A minibinder against a Halopenitus malekzadehii PAS domain

The starting design was a helical minibinder of 79 residues, set against the PAS domain S-box-containing protein of Halopenitus malekzadehii.

Target sequence: MADSPDGNTPERDDDLFRSLVDRAAVGLFIIDPETGQILDANDRVCEWLGYAKEEVRDMTIFDCQTTFSRPPEWQTFVRRVRDEGGVEIENEIRTDTGSTLPVEGSISVASVDGTEYVVAIPRRVADRDG

Starting binder sequence: SKFSKEEKEVARLLLKFLEEKDPEKAQELIKEIKEKLENSKEIKDPKYFYLFMKGIANAKNPQKYIEELKELAKEVLKQ

Modelled complex:
Amino acid sequence: MADSPDGNTPERDDDLFRSLVDRAAVGLFIIDPETGQILDANDRVCEWLGYAKEEVRDMTIFDCQTTFSRPPEWQTFVRRVRDEGGVEIENEIRTDTGSTLPVEGSISVASVDGTEYVVAIPRRVADRDG
Amino acid sequence: SKFSKEEKEVARLLLKFLEEKDPEKAQELIKEIKEKLENSKEIKDPKYFYLFMKGIANAKNPQKYIEELKELAKEVLKQ
């Protein structure tokens, strides 16, 4: 189907970068540094959470992990991340059924076109098969 | 093919970037990737890519993420 305005790039998220990030074994959250609103996420974290991607974009991090409960805690943590150039944390992702999944996460701040974002890259803690 | 010629060109540049150890050459590769993204009508959200790559670069142990991305880029080039 090549009837988009630009001839061959439809509005769906199937371009190369979405494909690479959605195939990655790690998660991706892009988060508002002041509010904790989830601005974007890859398919991997949506699978872990049990929500559709558009549902995740309506959530905040307070809905889906256990370390931060309110915006002031988040804002204090983000200041630390800015000061240190990135931090590693242990966290738990809270799923749609209420269960939790342990993760390790790399958290950093990055700017694009003068706007700051928090980038979280969680990785499931490896499990041993019994 | 599942990926366009432009997407394969960007995947090749990404692979070169992920293998590049010279910071100055790595910066030139990022500029080249950025230019292709800005001139492309196929790729809608270059910000998503920059933010992901910045997150990877700032990870405490980035090599594991880099190896996975290399393998994914190679798979794109085979398609």

Every structure and binding outcome described here was computed, not measured.

The binder laid its fourth helix across the target's sheet, where its Tyr48, Leu51 and Phe52 met a nonpolar surface including Leu28, Ile30, Val119 and Ile121. Its first and fifth helices flanked the target helix bearing Leu16, Phe17 and Leu20. Each variant was compared with the best design so far, called the parent.

1. K60H changed a binder loop lysine that lay against target Glu88 and hydrogen-bonded to it through the backbone. The edit was predicted to be tolerated, with no gain, and the parent stayed. Histidine kept that bond, touched target Val87 and bonded to the Gly86 backbone. A main-chain bond probably cares little which side chain is attached.

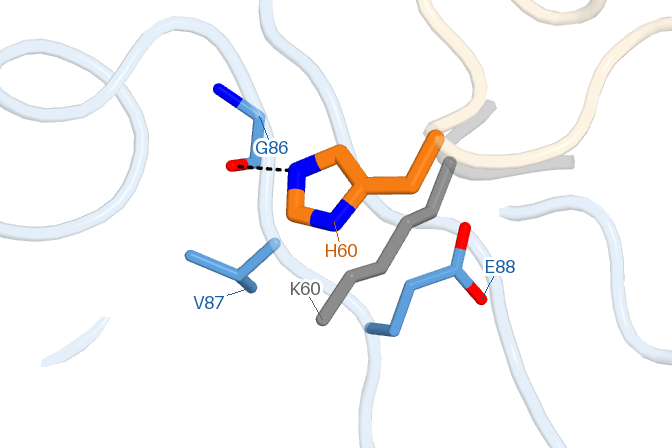
K60H beside target Gly86, Val87 and Glu88, with the old side chain gray, the new one orange and target residues blue. Dashes in these pictures mark polar contacts in a single prediction; the text counts only contacts that most of the models share.

2. L37V, F49W and L72Q came together. Binder Leu37 had grazed target Phe17, Phe49 had rested on it, and Leu72 had met target Leu20, Arg23 and Ala24. The variant ranked level with the parent and was set aside. Val37 and Trp49 both contacted Phe17, while Gln72 touched Leu20 and bonded to its backbone. Gains and losses may have cancelled.

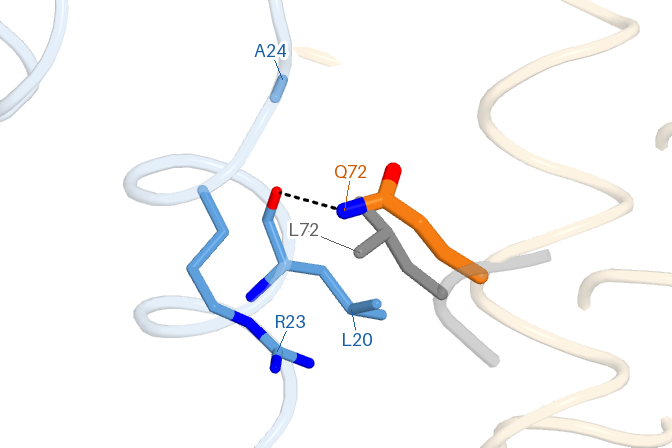
L72Q with target Leu20, Arg23 and Ala24.

3. I33V trimmed a residue in the binder's second helix that had no lasting contact with the target. Predicted binding was essentially unchanged, and Ile33 stayed. Valine made no lasting contact either, so the missing methyl group presumably went unnoticed at the interface.

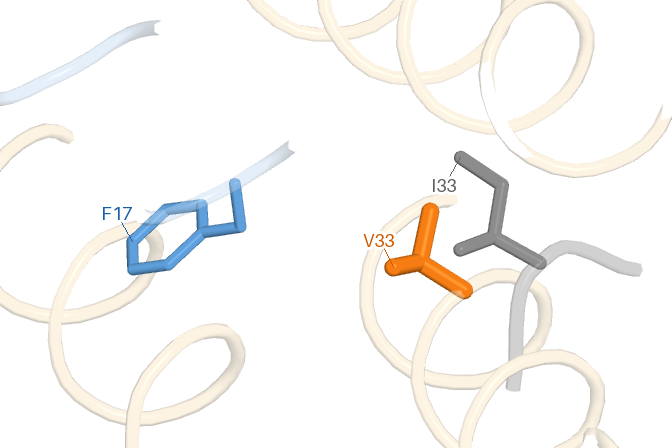
I33V with target Phe17.

4. K54M replaced a lysine in the binder's fourth helix that leaned on target Ala110. This was predicted to be advantageous, and the variant became the parent. Methionine kept the contact, and its uncharged chain plausibly suited alanine's methyl group better. Elsewhere, binder Tyr48 gained hydrogen bonds to the backbone of target Ala41 and Asn42, and binder Lys64 a salt bridge to Glu104, which may have contributed.

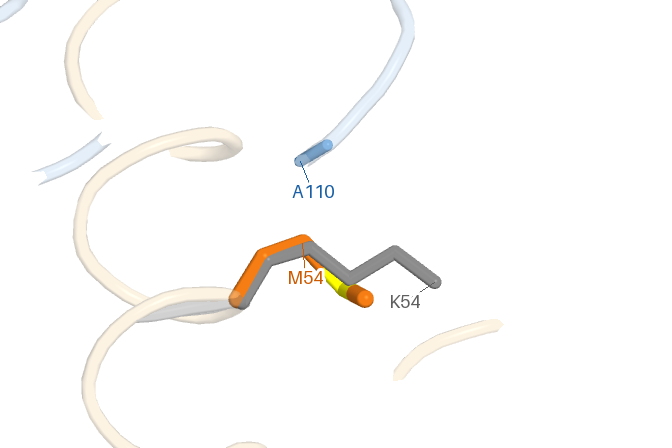
K54M with target Ala110.

5. K64M removed a charge from the binder's fifth helix, where lysine had formed salt bridges with target Glu88 and Glu104 and a backbone hydrogen bond to Arg123. The score hardly distinguished the two designs, and lysine stayed. Methionine merely lay against Arg123. The bridges apparently added little, as is common for ion pairs that compete with water.

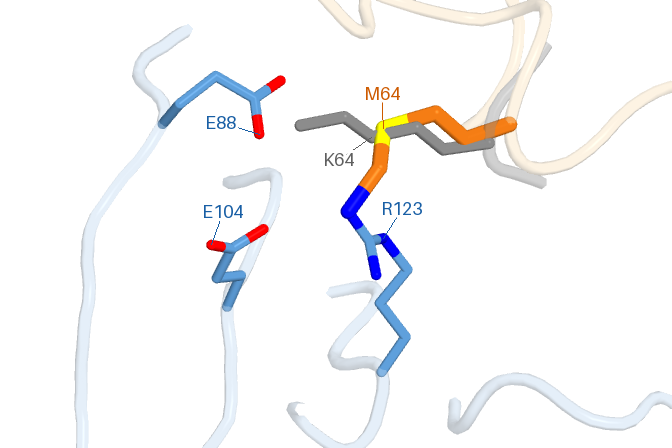
K64M with target Glu88, Glu104 and Arg123.

6. F49L, F52M and I56R all fell in the binder's fourth helix. Phe49 had contacted target Phe17 and Val21; Phe52 had met Val21, Val26, Leu28 and Ile121; Ile56 had brushed Ile121. The variant was a far poorer predicted binder and was dropped. It could not be placed reliably on the target. Losing two rings and adding a charge beside a nonpolar patch were plausible causes, but no edit could be blamed individually.

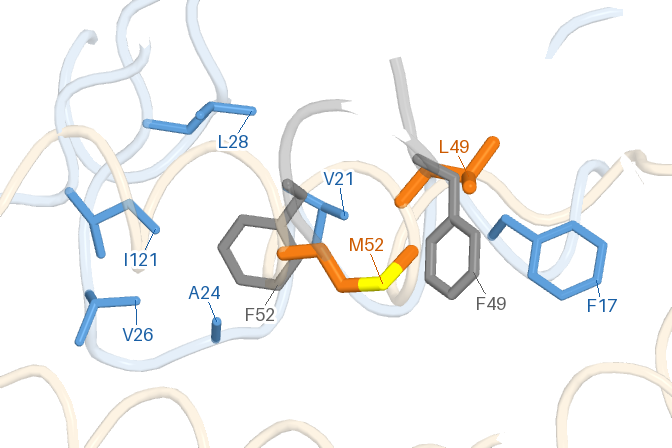
F52M and F49L, laid onto the parent's pose, with target Phe17, Val21, Val26, Leu28 and Ile121.

7. G55M added a side chain in the binder's fourth helix, where glycine had only skimmed target Ser106, Ser108, Val119 and Ile121. The edit was predicted to be severely damaging, so glycine stayed. No dependable binding arrangement emerged. The helix probably ran too close to the sheet here to admit methionine, however well its chemistry matched the nonpolar neighbours.

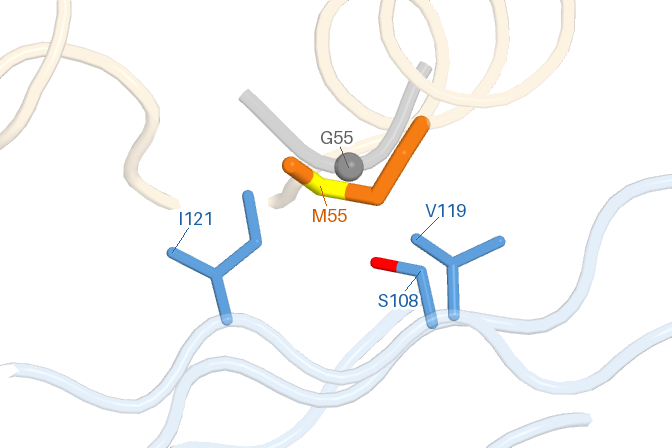
G55M with target Ser108, Val119 and Ile121.

8. A11M, Q27K and I66G were combined. Ala11, in the binder's first helix, had just reached target Phe17, while Gln27 and Ile66 had no steady target partners. The variant ranked better, and all three edits were carried forward. Met11 reached target Leu16, Phe17 and Leu20, and binder Leu69 also met Leu20; Lys27 and Gly66 made no steady contact. Fuller cover of that nonpolar helix face was a plausible reason, though no edit was tested alone.

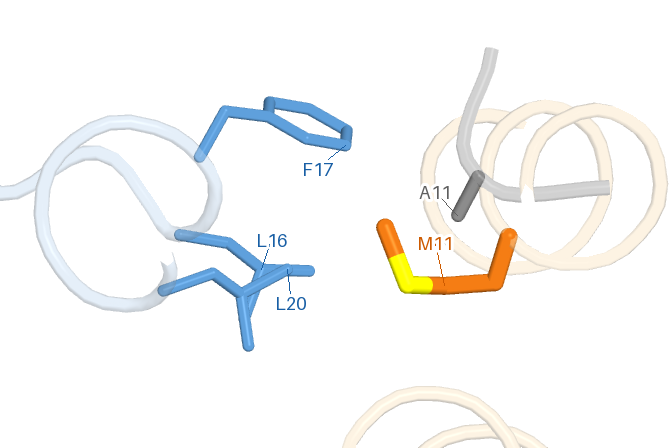
A11M with target Leu16, Phe17 and Leu20.

9. P46N altered the loop before the binder's fourth helix, where proline had no persistent target contact. The variant was superior by the score and became the parent. Asparagine found no partner either, but the pose shifted. Binder Phe3 and Tyr48 gained target Phe17, and Lys44 gained Val112, while the first helix lost contacts with target Leu16, Phe17 and Leu20. Releasing proline's backbone constraint may have let the binder settle differently.

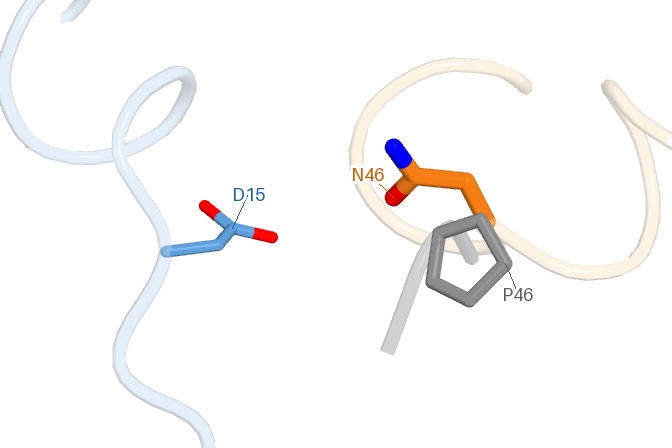
P46N with target Asp15.

10. Q79D changed the binder's last residue, which had rested against target Leu16. The ranking scarcely moved, and the parent stood. Aspartate lost the contact, while binder Lys47 picked up target Tyr117. A contact at a chain end, which often frays, was probably worth little.

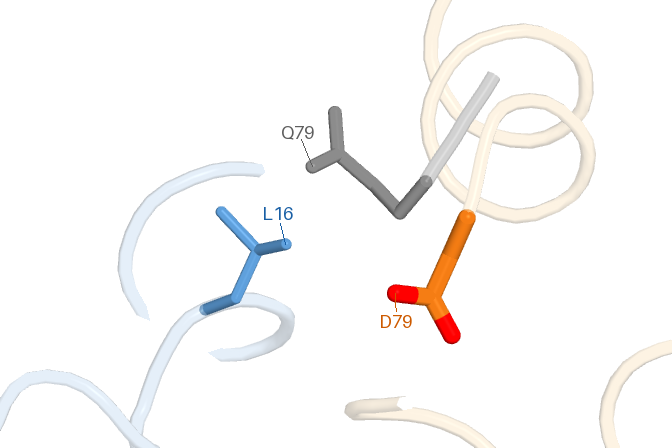
Q79D with target Leu16.

11. E68S shortened a glutamate in the binder's fifth helix that had lain against target Ala24 and Val26. It was predicted to be neutral and was not kept. Serine lost Val26 but still touched Ala24 and hydrogen-bonded to its backbone, perhaps an even exchange.

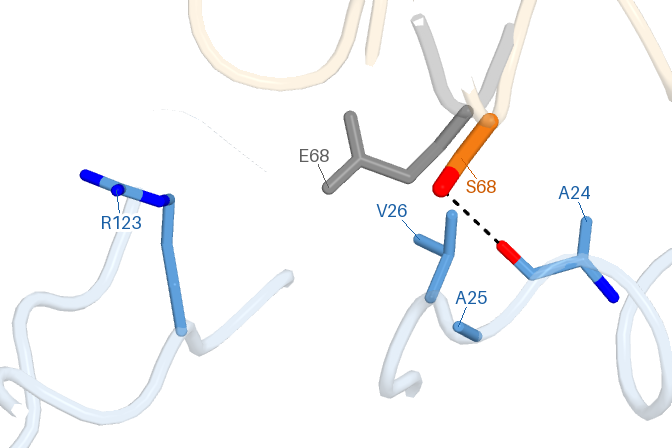
E68S with target Ala24, Ala25, Val26 and Arg123.

12. E68K reversed the charge of that same binder glutamate beside target Ala24 and Val26. The variant was neither a better nor a poorer predicted binder, so Glu68 remained. Lysine kept both contacts and added target Ala25, bonding to its backbone. With acidic, basic and small polar residues all accepted, the position seemed undemanding.

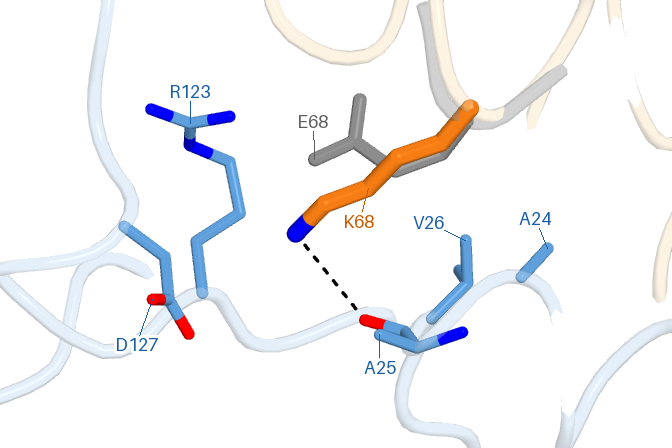
E68K with target Ala24, Ala25, Val26, Arg123 and Asp127.

13. Y50P replaced a tyrosine in the binder's fourth helix that had covered target Val112 and hydrogen-bonded to the Ser111 backbone. The variant ranked far worse and was discarded. Proline still touched Val112, but the bond was gone. Lacking an amide hydrogen, proline may also have distorted the main binding helix, so the cost need not have come from losing tyrosine alone.

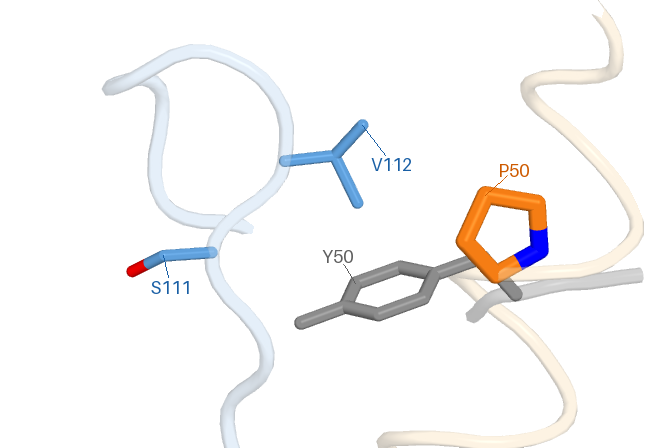
Y50P with target Ser111 and Val112.

14. D45K reversed a charge in the binder's third helix. Asp45 had paired with target Arg18 in the starting design but had no stable contact in the parent. The edit was predicted to make no real difference and was left out. Lysine also stayed clear of the target, which likely explained the indifference to charge.

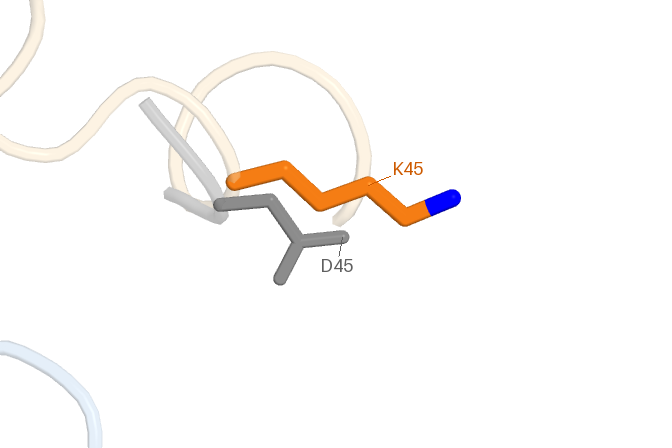
D45K, with no target residue close enough to be drawn.

15. Y48D exchanged the binder tyrosine that had nestled against target Phe17, Arg18 and Leu28 for a short acid. The result was inferior by the score, and tyrosine stayed. Aspartate formed a salt bridge with Arg18 but lost the nonpolar contacts and sat near the like charge of target Asp40. The bridge apparently could not replace the ring, even with two further salt bridges appearing elsewhere.

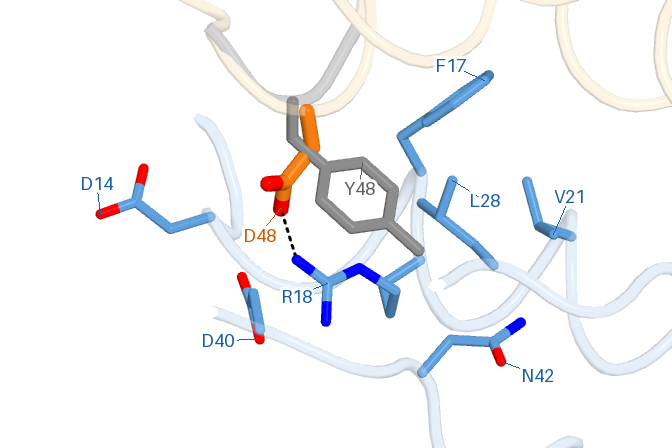
Y48D with target Phe17, Arg18, Leu28 and Asp40.

16. K47Y, Y48R and Y65D were made together. Binder Lys47 had touched target Val112, and Tyr48 had met Phe17, Arg18 and Leu28. Tyr65 had spanned target Ser106, Ile121 and Arg123, bonding to the Ile121 backbone. The combination was predicted to be damaging and was not adopted. Tyr47 reached target Ile30, and Asp65 paired with Arg123. Arg48 bridged to target Asp14 and Asp40 but lay near the like charges of Arg18 and Arg57. Trading aromatic contacts for ion pairs again looked costly, although the edits could not be separated.

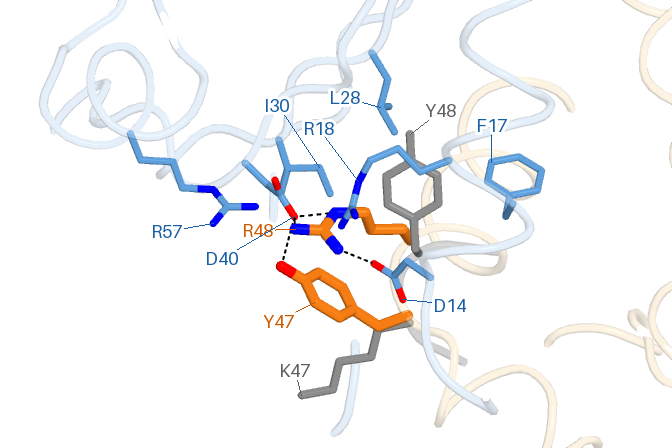
Y48R and K47Y with target Asp14, Arg18, Ile30, Asp40 and Arg57.

17. K47I put a branched nonpolar residue early in the binder's fourth helix, where lysine had lain against target Val112. It was predicted to be tolerated without benefit, and the parent was retained. Isoleucine held no steady contact, suggesting that the lysine's had contributed little.

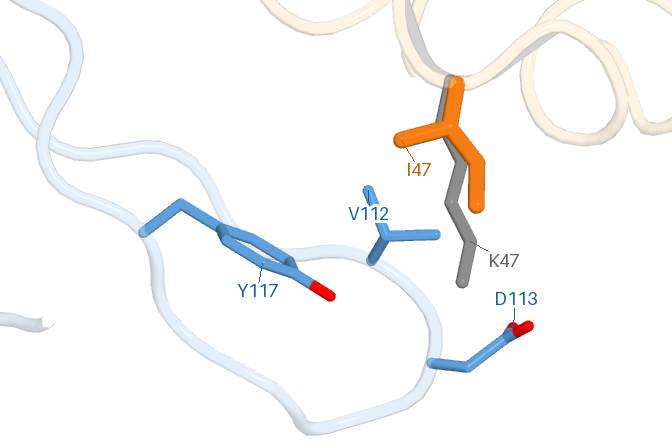
K47I with target Val112, Asp113 and Tyr117.

The best design was the variant from trial 9, carrying A11M, Q27K, P46N, K54M and I66G. It ranked far better than the start, and its interface was predicted with confidence.

Final binder sequence: SKFSKEEKEVMRLLLKFLEEKDPEKAKELIKEIKEKLENSKEIKDNKYFYLFMMGIANAKNPQKYGEELKELAKEVLKQ

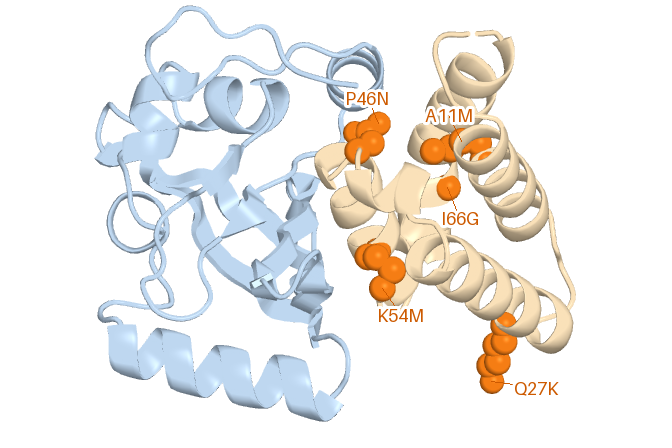
The final complex, with the target pale blue, the binder pale orange and side chains that differ from the start as orange spheres.

For this target, the predictions favor an unbroken fourth helix presenting nonpolar side chains. They favor tyrosine at binder position 48 against target Phe17 and Leu28, glycine at 55 where the sheet comes close, and methionine over lysine at 54 beside Ala110. Binder Tyr50 is worth keeping beside target Val112. Phe49, Leu51, Phe52 and Tyr65 complete the modelled core, though none was changed alone. Covering target Leu16, Phe17 and Leu20, as binder Phe3, Met11 and Leu72 together did, also appears useful, and asparagine is favored over proline at loop position 46.

Binder positions 45, 47, 60, 64, 68 and 79 accepted the single replacements tried. The predictions argue against bulk at 55, proline at 50, and giving up the interface's aromatic rings for charged side chains, even when salt bridges result.